The starting design is a helical minibinder of 76 residues, and modelling finds no settled way for it to sit on its target, a nucleotidyltransferase domain-containing protein from Chloroflexota. All structures and changes in binding described here are computed, not measured.

Target sequence: MQKRRTQLEAKFGRAWQVAEQGAALLKSEFGAERVAVFGSLLAPNLFHHRSDVDLAVWGLPEDDYFRAVGRLQSLDGQISVDLVVVEMASPRLQKKIAHEGKLL

Starting design: SEEEIRERLREEKKRLMSEFLELYEEAERIGMPIPDEQLREARDAIASIEDLENAVKVLRKVIRYLRRKIREKRAQ

Co-folded model of the target and the binder:
């Protein structure tokens, strides 16, 4: 029964790698000002096999949203990336990201 | 069953893809055309997602974003 826990721990590590790679990609290829991770990556006890990598981005041009989503999803076919453009997010979500997010 | 779940996810993916294309056409009709290159990149990226659950999640996020953009355009 340790096999399932070990696989989840490995997936958590890969998810963090994807978050770091995604932040670098958003900044270098799309000119993003800031990127933060939030959600279950910051709470390992809530992370599970179907958890997304939650990224918040500031300064992403609106015309690049679909392309950015595509590039992020290509990083690892087993890891889903949820991209929130902070300027377009609800005030409640913006507040959550500001309080809970970790800048990358 | 696992097969039944997988088949339902395939059906949902097809439905969401149809909805995405309808929203794309609606965007053109209301004067908010999405460049063909951008549409193609989104479709290719979604098609490259091997995990059906991930593909459905990404499609839902893209649809939600597009619906928001259309709603904002109509309010102008």
């Amino acid at each position: 029964m340790q096999k399932r826990r070990t696989q989840l721990e490995a997936k958590f590590g890969r998810a963090w790698q994807v978050a770091e790679q995604g932040a670098a990609l958003l900044k270098s290829e799309f000119g993003a000002e800031r990127v933060a991770v939030f959600g279950s990556l910051l709470a390992p006890n809530l992370f599970h096999h179907r958890s997304d990598v939650d990224l918040a981005v500031w300064g992403l041009p609106e015309d690049d949203y679909f392309r950015a989503v595509g590039r992020l999803q290509s990083l690892d076919g087993q890891i889903s990336v949820d991209l929130v453009v902070v300027e377009m997010a609800s005030p409640r979500l913006q507040k959550k990201i500001a309080h809970e997010g970790k800048l990358l | 069953s696992e097969e039944e779940i997988r088949e339902r996810l395939r059906e949902e993916k097809k439905r969401l893809m149809s909805e995405f294309l309808e929203l794309y056409e609606e965007a053109e009709r209301i004067g908010m055309p999405i460049p063909d290159e951008q549409l193609r990149e989104a479709r290719d990226a979604i098609a490259s997602i091997e995990d059906l659950e991930n593909a459905v999640k990404v499609l839902r996020k893209v649809i939600r974003y597009l619906r928001r953009k259309i709603r904002e355009k109509r309010a102008q």

The first replacement, A47E, puts a negative charge on the binder's second helix, where Ala47 has no contacts that can be assigned. It tightens predicted binding and is carried forward. Glu47 makes no lasting contact with the target, so the contacts do not explain the gain.

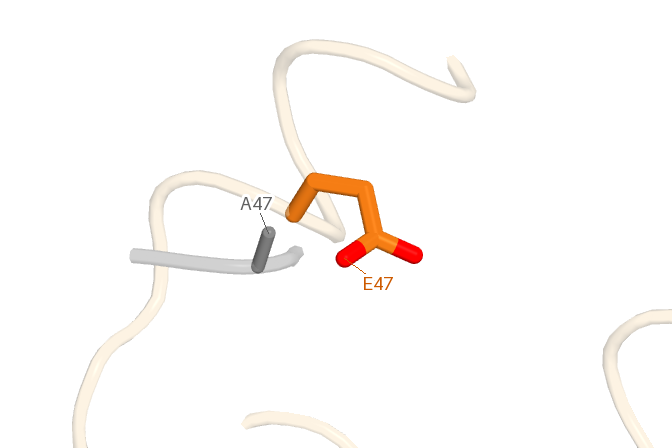
A47E is shown with the old side chain gray and the new one orange; target residues, blue in close-ups, are too distant to appear. Each close-up shows one of several predicted models, with close polar atoms joined by dashes; only those that persist from model to model count as bonds in the text.

Next come Q38E and R64E. Gln38, on the second helix, rests against target Phe66, while Arg64, on the third, has no steady partner. The pair is a predicted setback. Glu38 touches target Phe66 and Arg67, but the binder shifts, gaining contacts elsewhere while its Glu41 and Lys69 lose their packing against target Arg67 and Met88, respectively. That trade may be unfavorable.

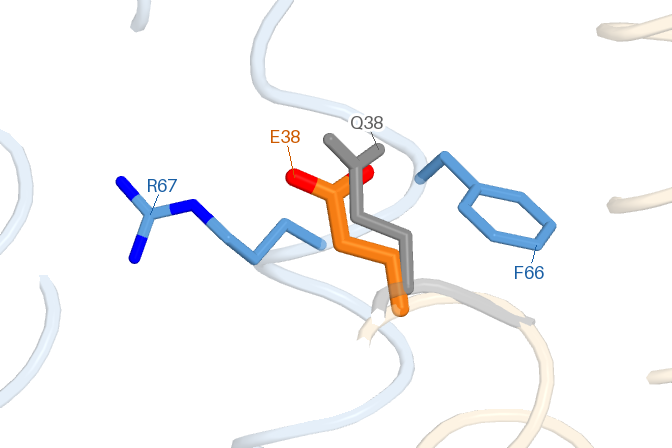
Q38E is shown by target Phe66 and Arg67, with the old binder laid onto the new pose.

I34K and K61V alter loop residue Ile34, which touches target Phe66, and third-helix Lys61, which touches target Asp82. When they enter the best design so far, predicted binding declines sharply. No reliable placement remains. A charge beside the aromatic ring could be responsible, as could the shorter side chain at binder position 61.

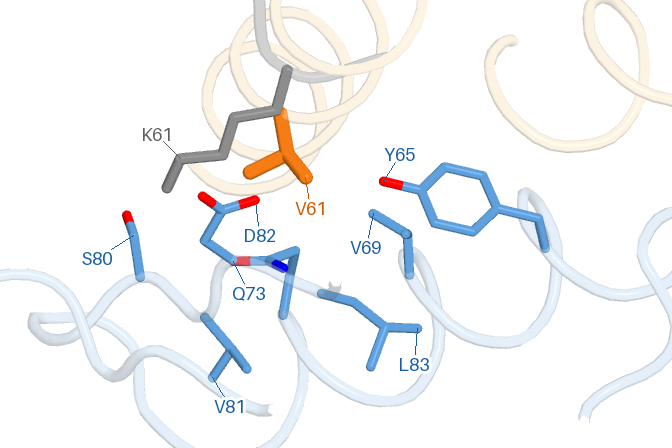
K61V is shown with nearby target residues, including Val81, Asp82 and Leu83.

The Y24F and Q38F variant changes first-helix Tyr24, which has no steady target contact, and Gln38, the neighbor of target Phe66. It is predicted to be much the weaker binder. It has no dependable pose, and this pairing alone cannot show which phenylalanine is at fault.

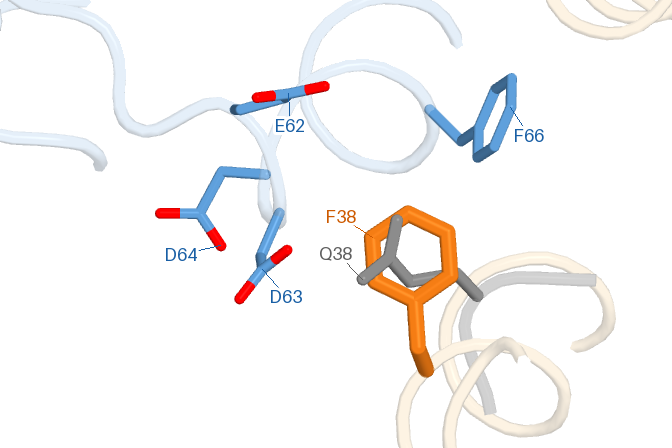
Q38F is shown with target Glu62, Asp63, Asp64 and Phe66.

I34F enlarges the loop residue lying against target Phe66, while E41I removes a second-helix acid lying against target Arg67. Together they loosen predicted binding. The binder's placement becomes uncertain, perhaps through crowding at the loop or the loss of a complementary charge.

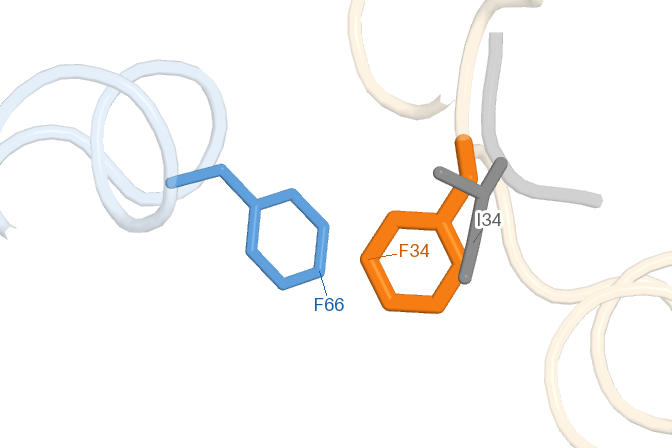
I34F is shown beside target Phe66, with the variant laid onto the earlier design's pose.

P33K replaces a loop proline that has no lasting contact with the target. The computed result is a setback. Lys33 finds no partner either, and binder Lys69 loses its packing against target Met88. Proline restricts the backbone, so it may help by holding the loop in shape.

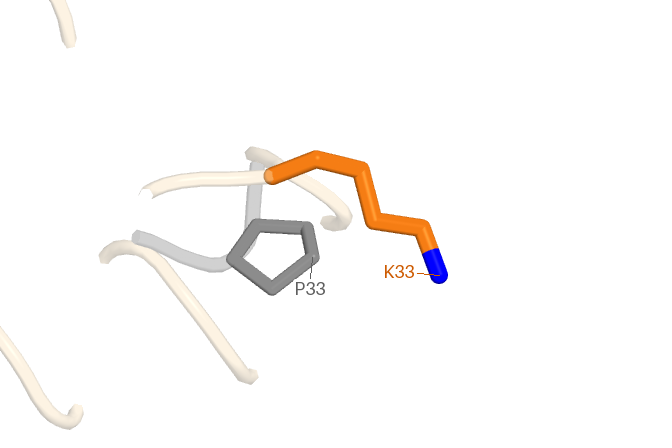
P33K is shown with the old binder laid onto the new pose and no target residue near enough to draw.

A42K and N54S change second-helix Ala42, which meets target Phe66, and third-helix Asn54, which meets target Ser80. With both introduced, modelled binding falls steeply. No clear pose emerges. Lysine may be poorly suited to a nonpolar contact, though its effect cannot be separated from the serine's.

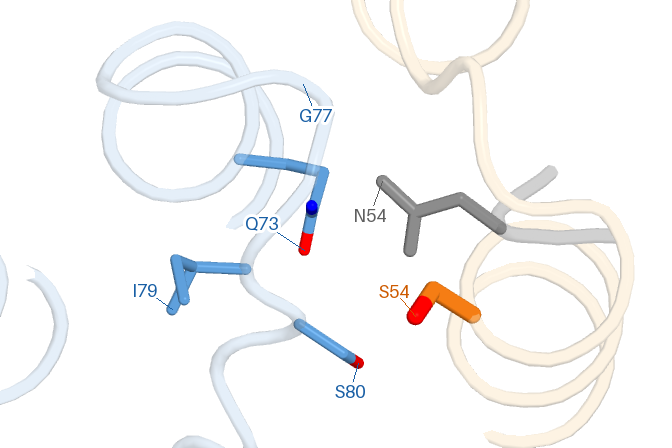
N54S is shown with target Gln73, Gly77, Ile79 and Ser80.

The A42L and K69R variant enlarges that same alanine beside target Phe66 and replaces third-helix Lys69, which forms a salt bridge with target Glu62 and touches target Met88. It is the stronger predicted binder and becomes the best design so far. Leu42 still meets target Phe66. Arg69 keeps the lysine's partners, adding a hydrogen bond to the backbone of target Glu62 and a salt bridge with target Asp63. Binder Gln38 also gains hydrogen bonds to the target backbone at Phe66 and Arg67. Leucine's larger nonpolar surface and arginine's extra hydrogen-bond donors may both contribute.

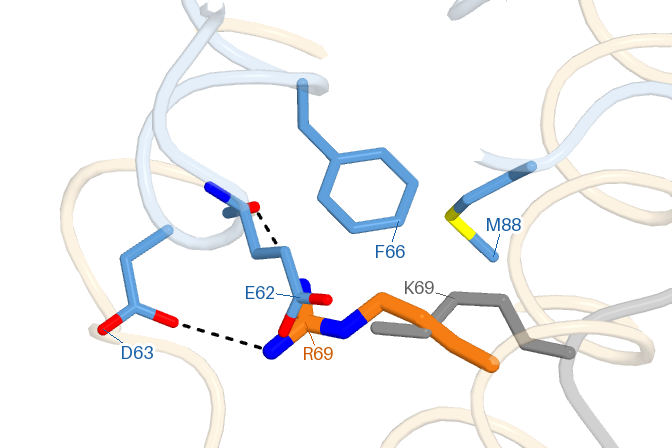
K69R is shown with target Glu62, Asp63, Phe66 and Met88.

E28K reverses a charge on the first helix, and M32I puts a branched side chain in the following loop; neither old residue steadily touches the target. Engineered into the best design so far, they weaken predicted binding. The new residues also lack partners, while binder Gln38 stops packing against target Phe66. The effect is presumably indirect.

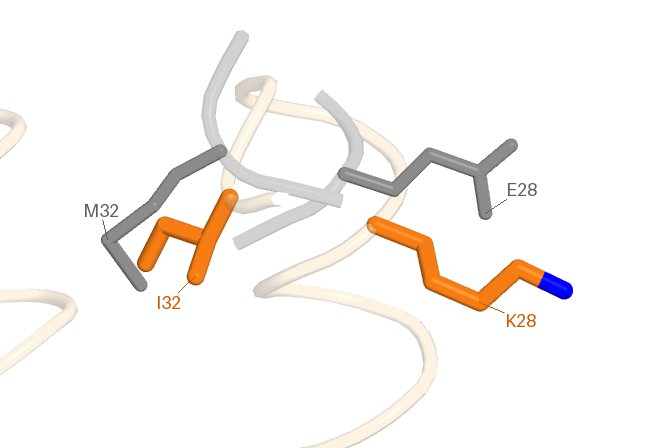
E28K and M32I are shown, with no target residue within drawing range.

Q38F now comes alone. At this stage Gln38 hydrogen-bonds to the target backbone at Asp63, Phe66 and Arg67, and lies against target Asp64, Phe66 and Arg67. The prediction is a large setback. Phe38 keeps only the contact with target Arg67, and new hydrogen bonds from binder Glu50 to target Gly77 and Gln78 do not compensate. The site probably favors an amide, which both donates and accepts hydrogen bonds; phenylalanine offers neither ability, and the glutamate tried earlier only accepts.

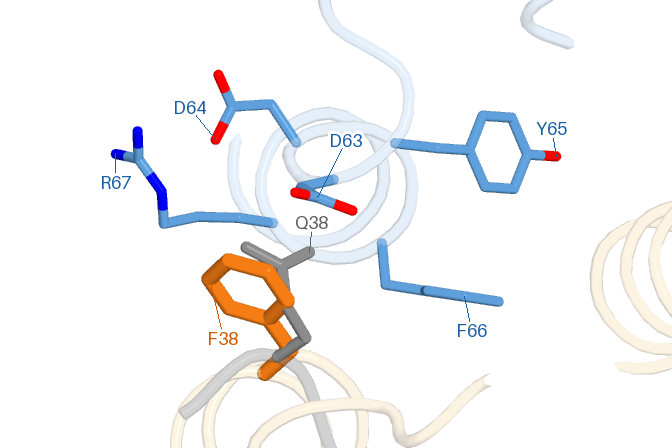
Q38F is shown beside the target stretch from Asp63 to Arg67.

V58I and K61E both lie on the third helix. Val58 touches target Gln73, and Lys61 forms salt bridges with target Asp52 and Asp82. When the two are introduced, predicted binding improves greatly, and both are kept. Ile58 lies against Val81 and Asp82 on a target strand, with Glu61 against target Val84. Binder Glu41 gains a salt bridge with target Arg67, and binder Ala45 and Ile49 reach target Gln73 and Ser80, respectively, although binder Gln38 loses some contacts. Better seating along the strand may outweigh the lost lysine salt bridges, but neither replacement can be credited alone.

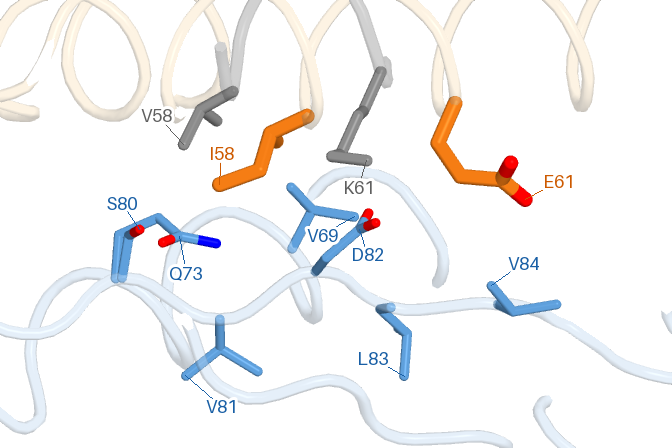
V58I and K61E are shown with target Val69, Gln73 and the strand from Ser80 to Val84.

A45L enlarges second-helix Ala45, which sits against Gly70 and Gln73 on a target helix. It loosens predicted binding considerably. Leu45 additionally reaches target Val69, but binder Leu42 loses that same partner, binder Ile49 leaves target Gln73 and Ser80, and binder Glu61 approaches the like charge of target Asp82. The helices probably fit too closely here to accept more bulk without disturbing neighboring contacts.

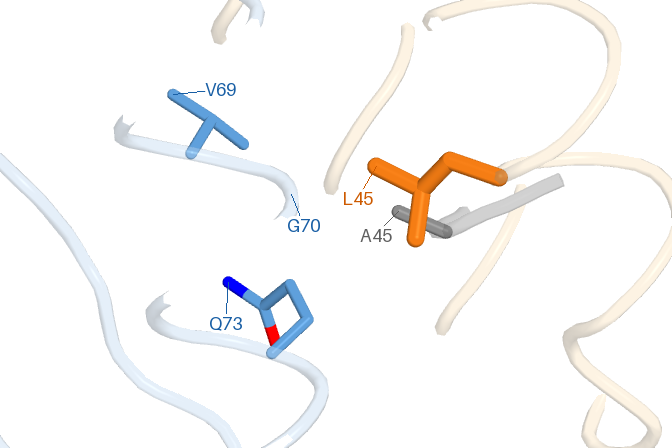
A45L is shown with target Val69, Gly70 and Gln73.

L42V shortens the leucine touching target Phe66 and Val69, while K57F replaces a third-helix lysine that forms salt bridges with target Asp52, Asp54 and Asp82. This is a major predicted setback. Val42 no longer reaches target Val69, and Phe57 lies against target Asp52 and Asp82 with no charge to offer. Leaving that acidic cluster unpaired is a likely cost, and the reduced nonpolar packing may add to it.

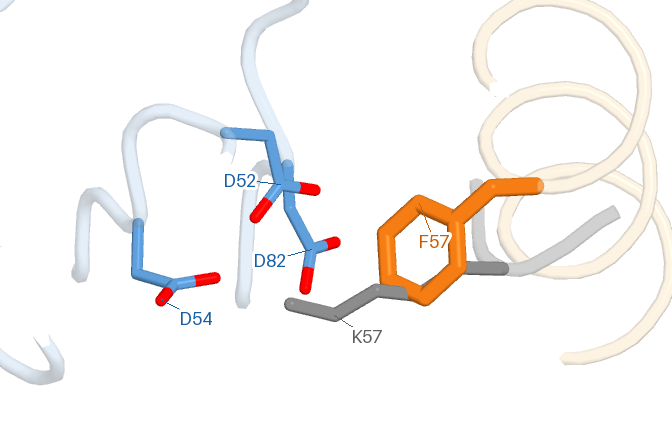
K57F is shown with target Asp52, Asp54 and Asp82.

The N54H and R68N variant changes two third-helix residues. Asn54 hydrogen-bonds to the backbone of target Arg50 and touches target Asp52; Arg68 lies against target Met88 and hydrogen-bonds to its backbone. The variant is the weaker predicted binder. Both new residues keep these contacts, and His54 adds target Ser80. However, binder Glu41 loses its salt bridge, and binder Ile49 and Ile58 lose target Ser80 and Val81, respectively, suggesting a poorer overall fit.

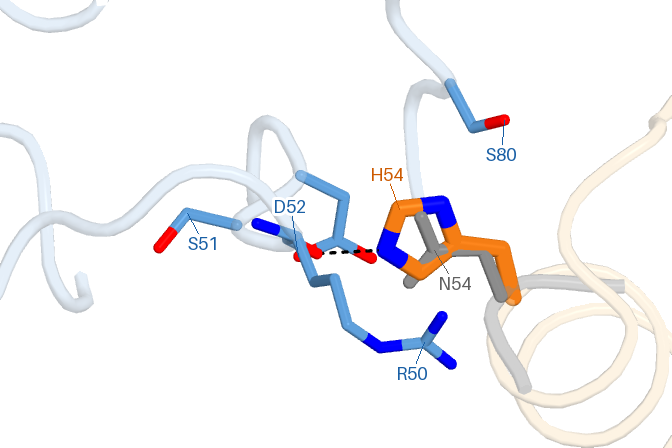
N54H is shown with target Arg50, Ser51, Asp52 and Ser80.

E41L removes the glutamate that forms a salt bridge with target Arg67. On its own, it loosens modelled binding. Leu41 only grazes the arginine, although binder Gln38 regains target Phe66. The lost charge pair is the likely cause, consistent with the earlier variant containing E41I.

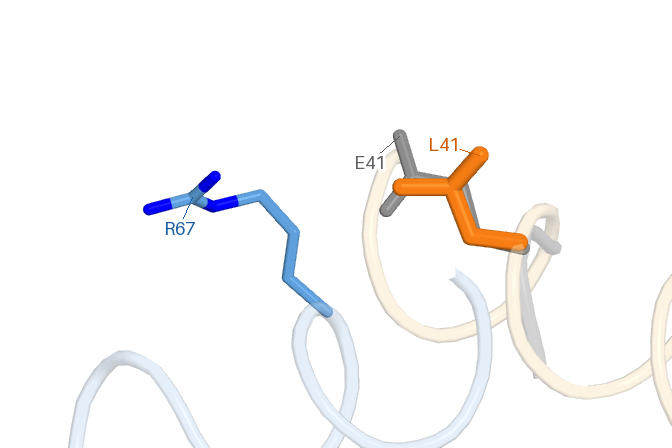
E41L is shown beside target Arg67.

N54Y and R68V replace the asparagine and arginine that hydrogen-bond to the target backbone at Arg50 and Met88. The computed outcome is a severe setback. Tyr54 rests on target Ser80 and Val68 on target Met88, but both hydrogen bonds disappear, as does the salt bridge from binder Lys57 to target Asp54. Packing alone seems a poor substitute for these polar anchors.

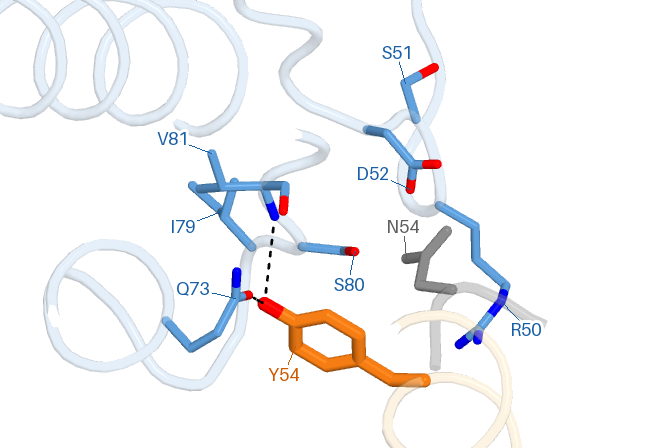
N54Y is shown with nearby target residues, including Arg50, Asp52 and Ser80.

The best design overall carries A42L, A47E, V58I, K61E and K69R. It is predicted to bind far better than the starting design, with a confidently modelled interface.

Final design: SEEEIRERLREEKKRLMSEFLELYEEAERIGMPIPDEQLRELRDAIESIEDLENAVKILREVIRYLRRRIREKRAQ

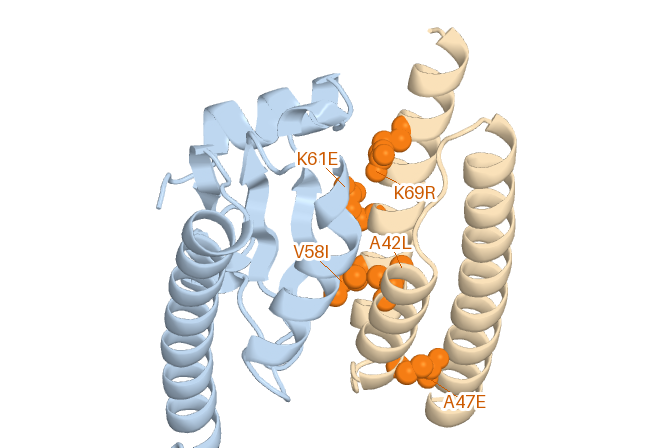
The final complex shows the target in pale blue and the binder in pale orange, with side chains that differ from the start as orange spheres.

The predictions favor a binder that covers target Phe66 and Val69 with nonpolar side chains. Binder Leu42 and Val62 touch both, and binder Phe20, Ile34 and Leu66 gather around the phenylalanine. They also favor a small residue at binder position 45, opposite target Gly70, and the combination of binder Ile58 and Glu61 along the target strand.

Around this center, the favored chemistry is polar. Binder Lys57 faces target Asp52, Asp54 and Asp82; binder Glu41 pairs with target Arg67; binder Arg69 pairs with target Glu62; and binder Asp51 and Glu53, both untested, pair with target Arg50. Binder Gln38, Asn54 and Arg68 supply hydrogen bonds to the target backbone. Single replacements argue against bulk at binder position 45, phenylalanine at 38, losing the acid at 41 and exchanging the loop proline at 33 for lysine. Paired replacements argue, less directly, against removing the positive charge at 57 or giving up the hydrogen bonds at 54 and 68.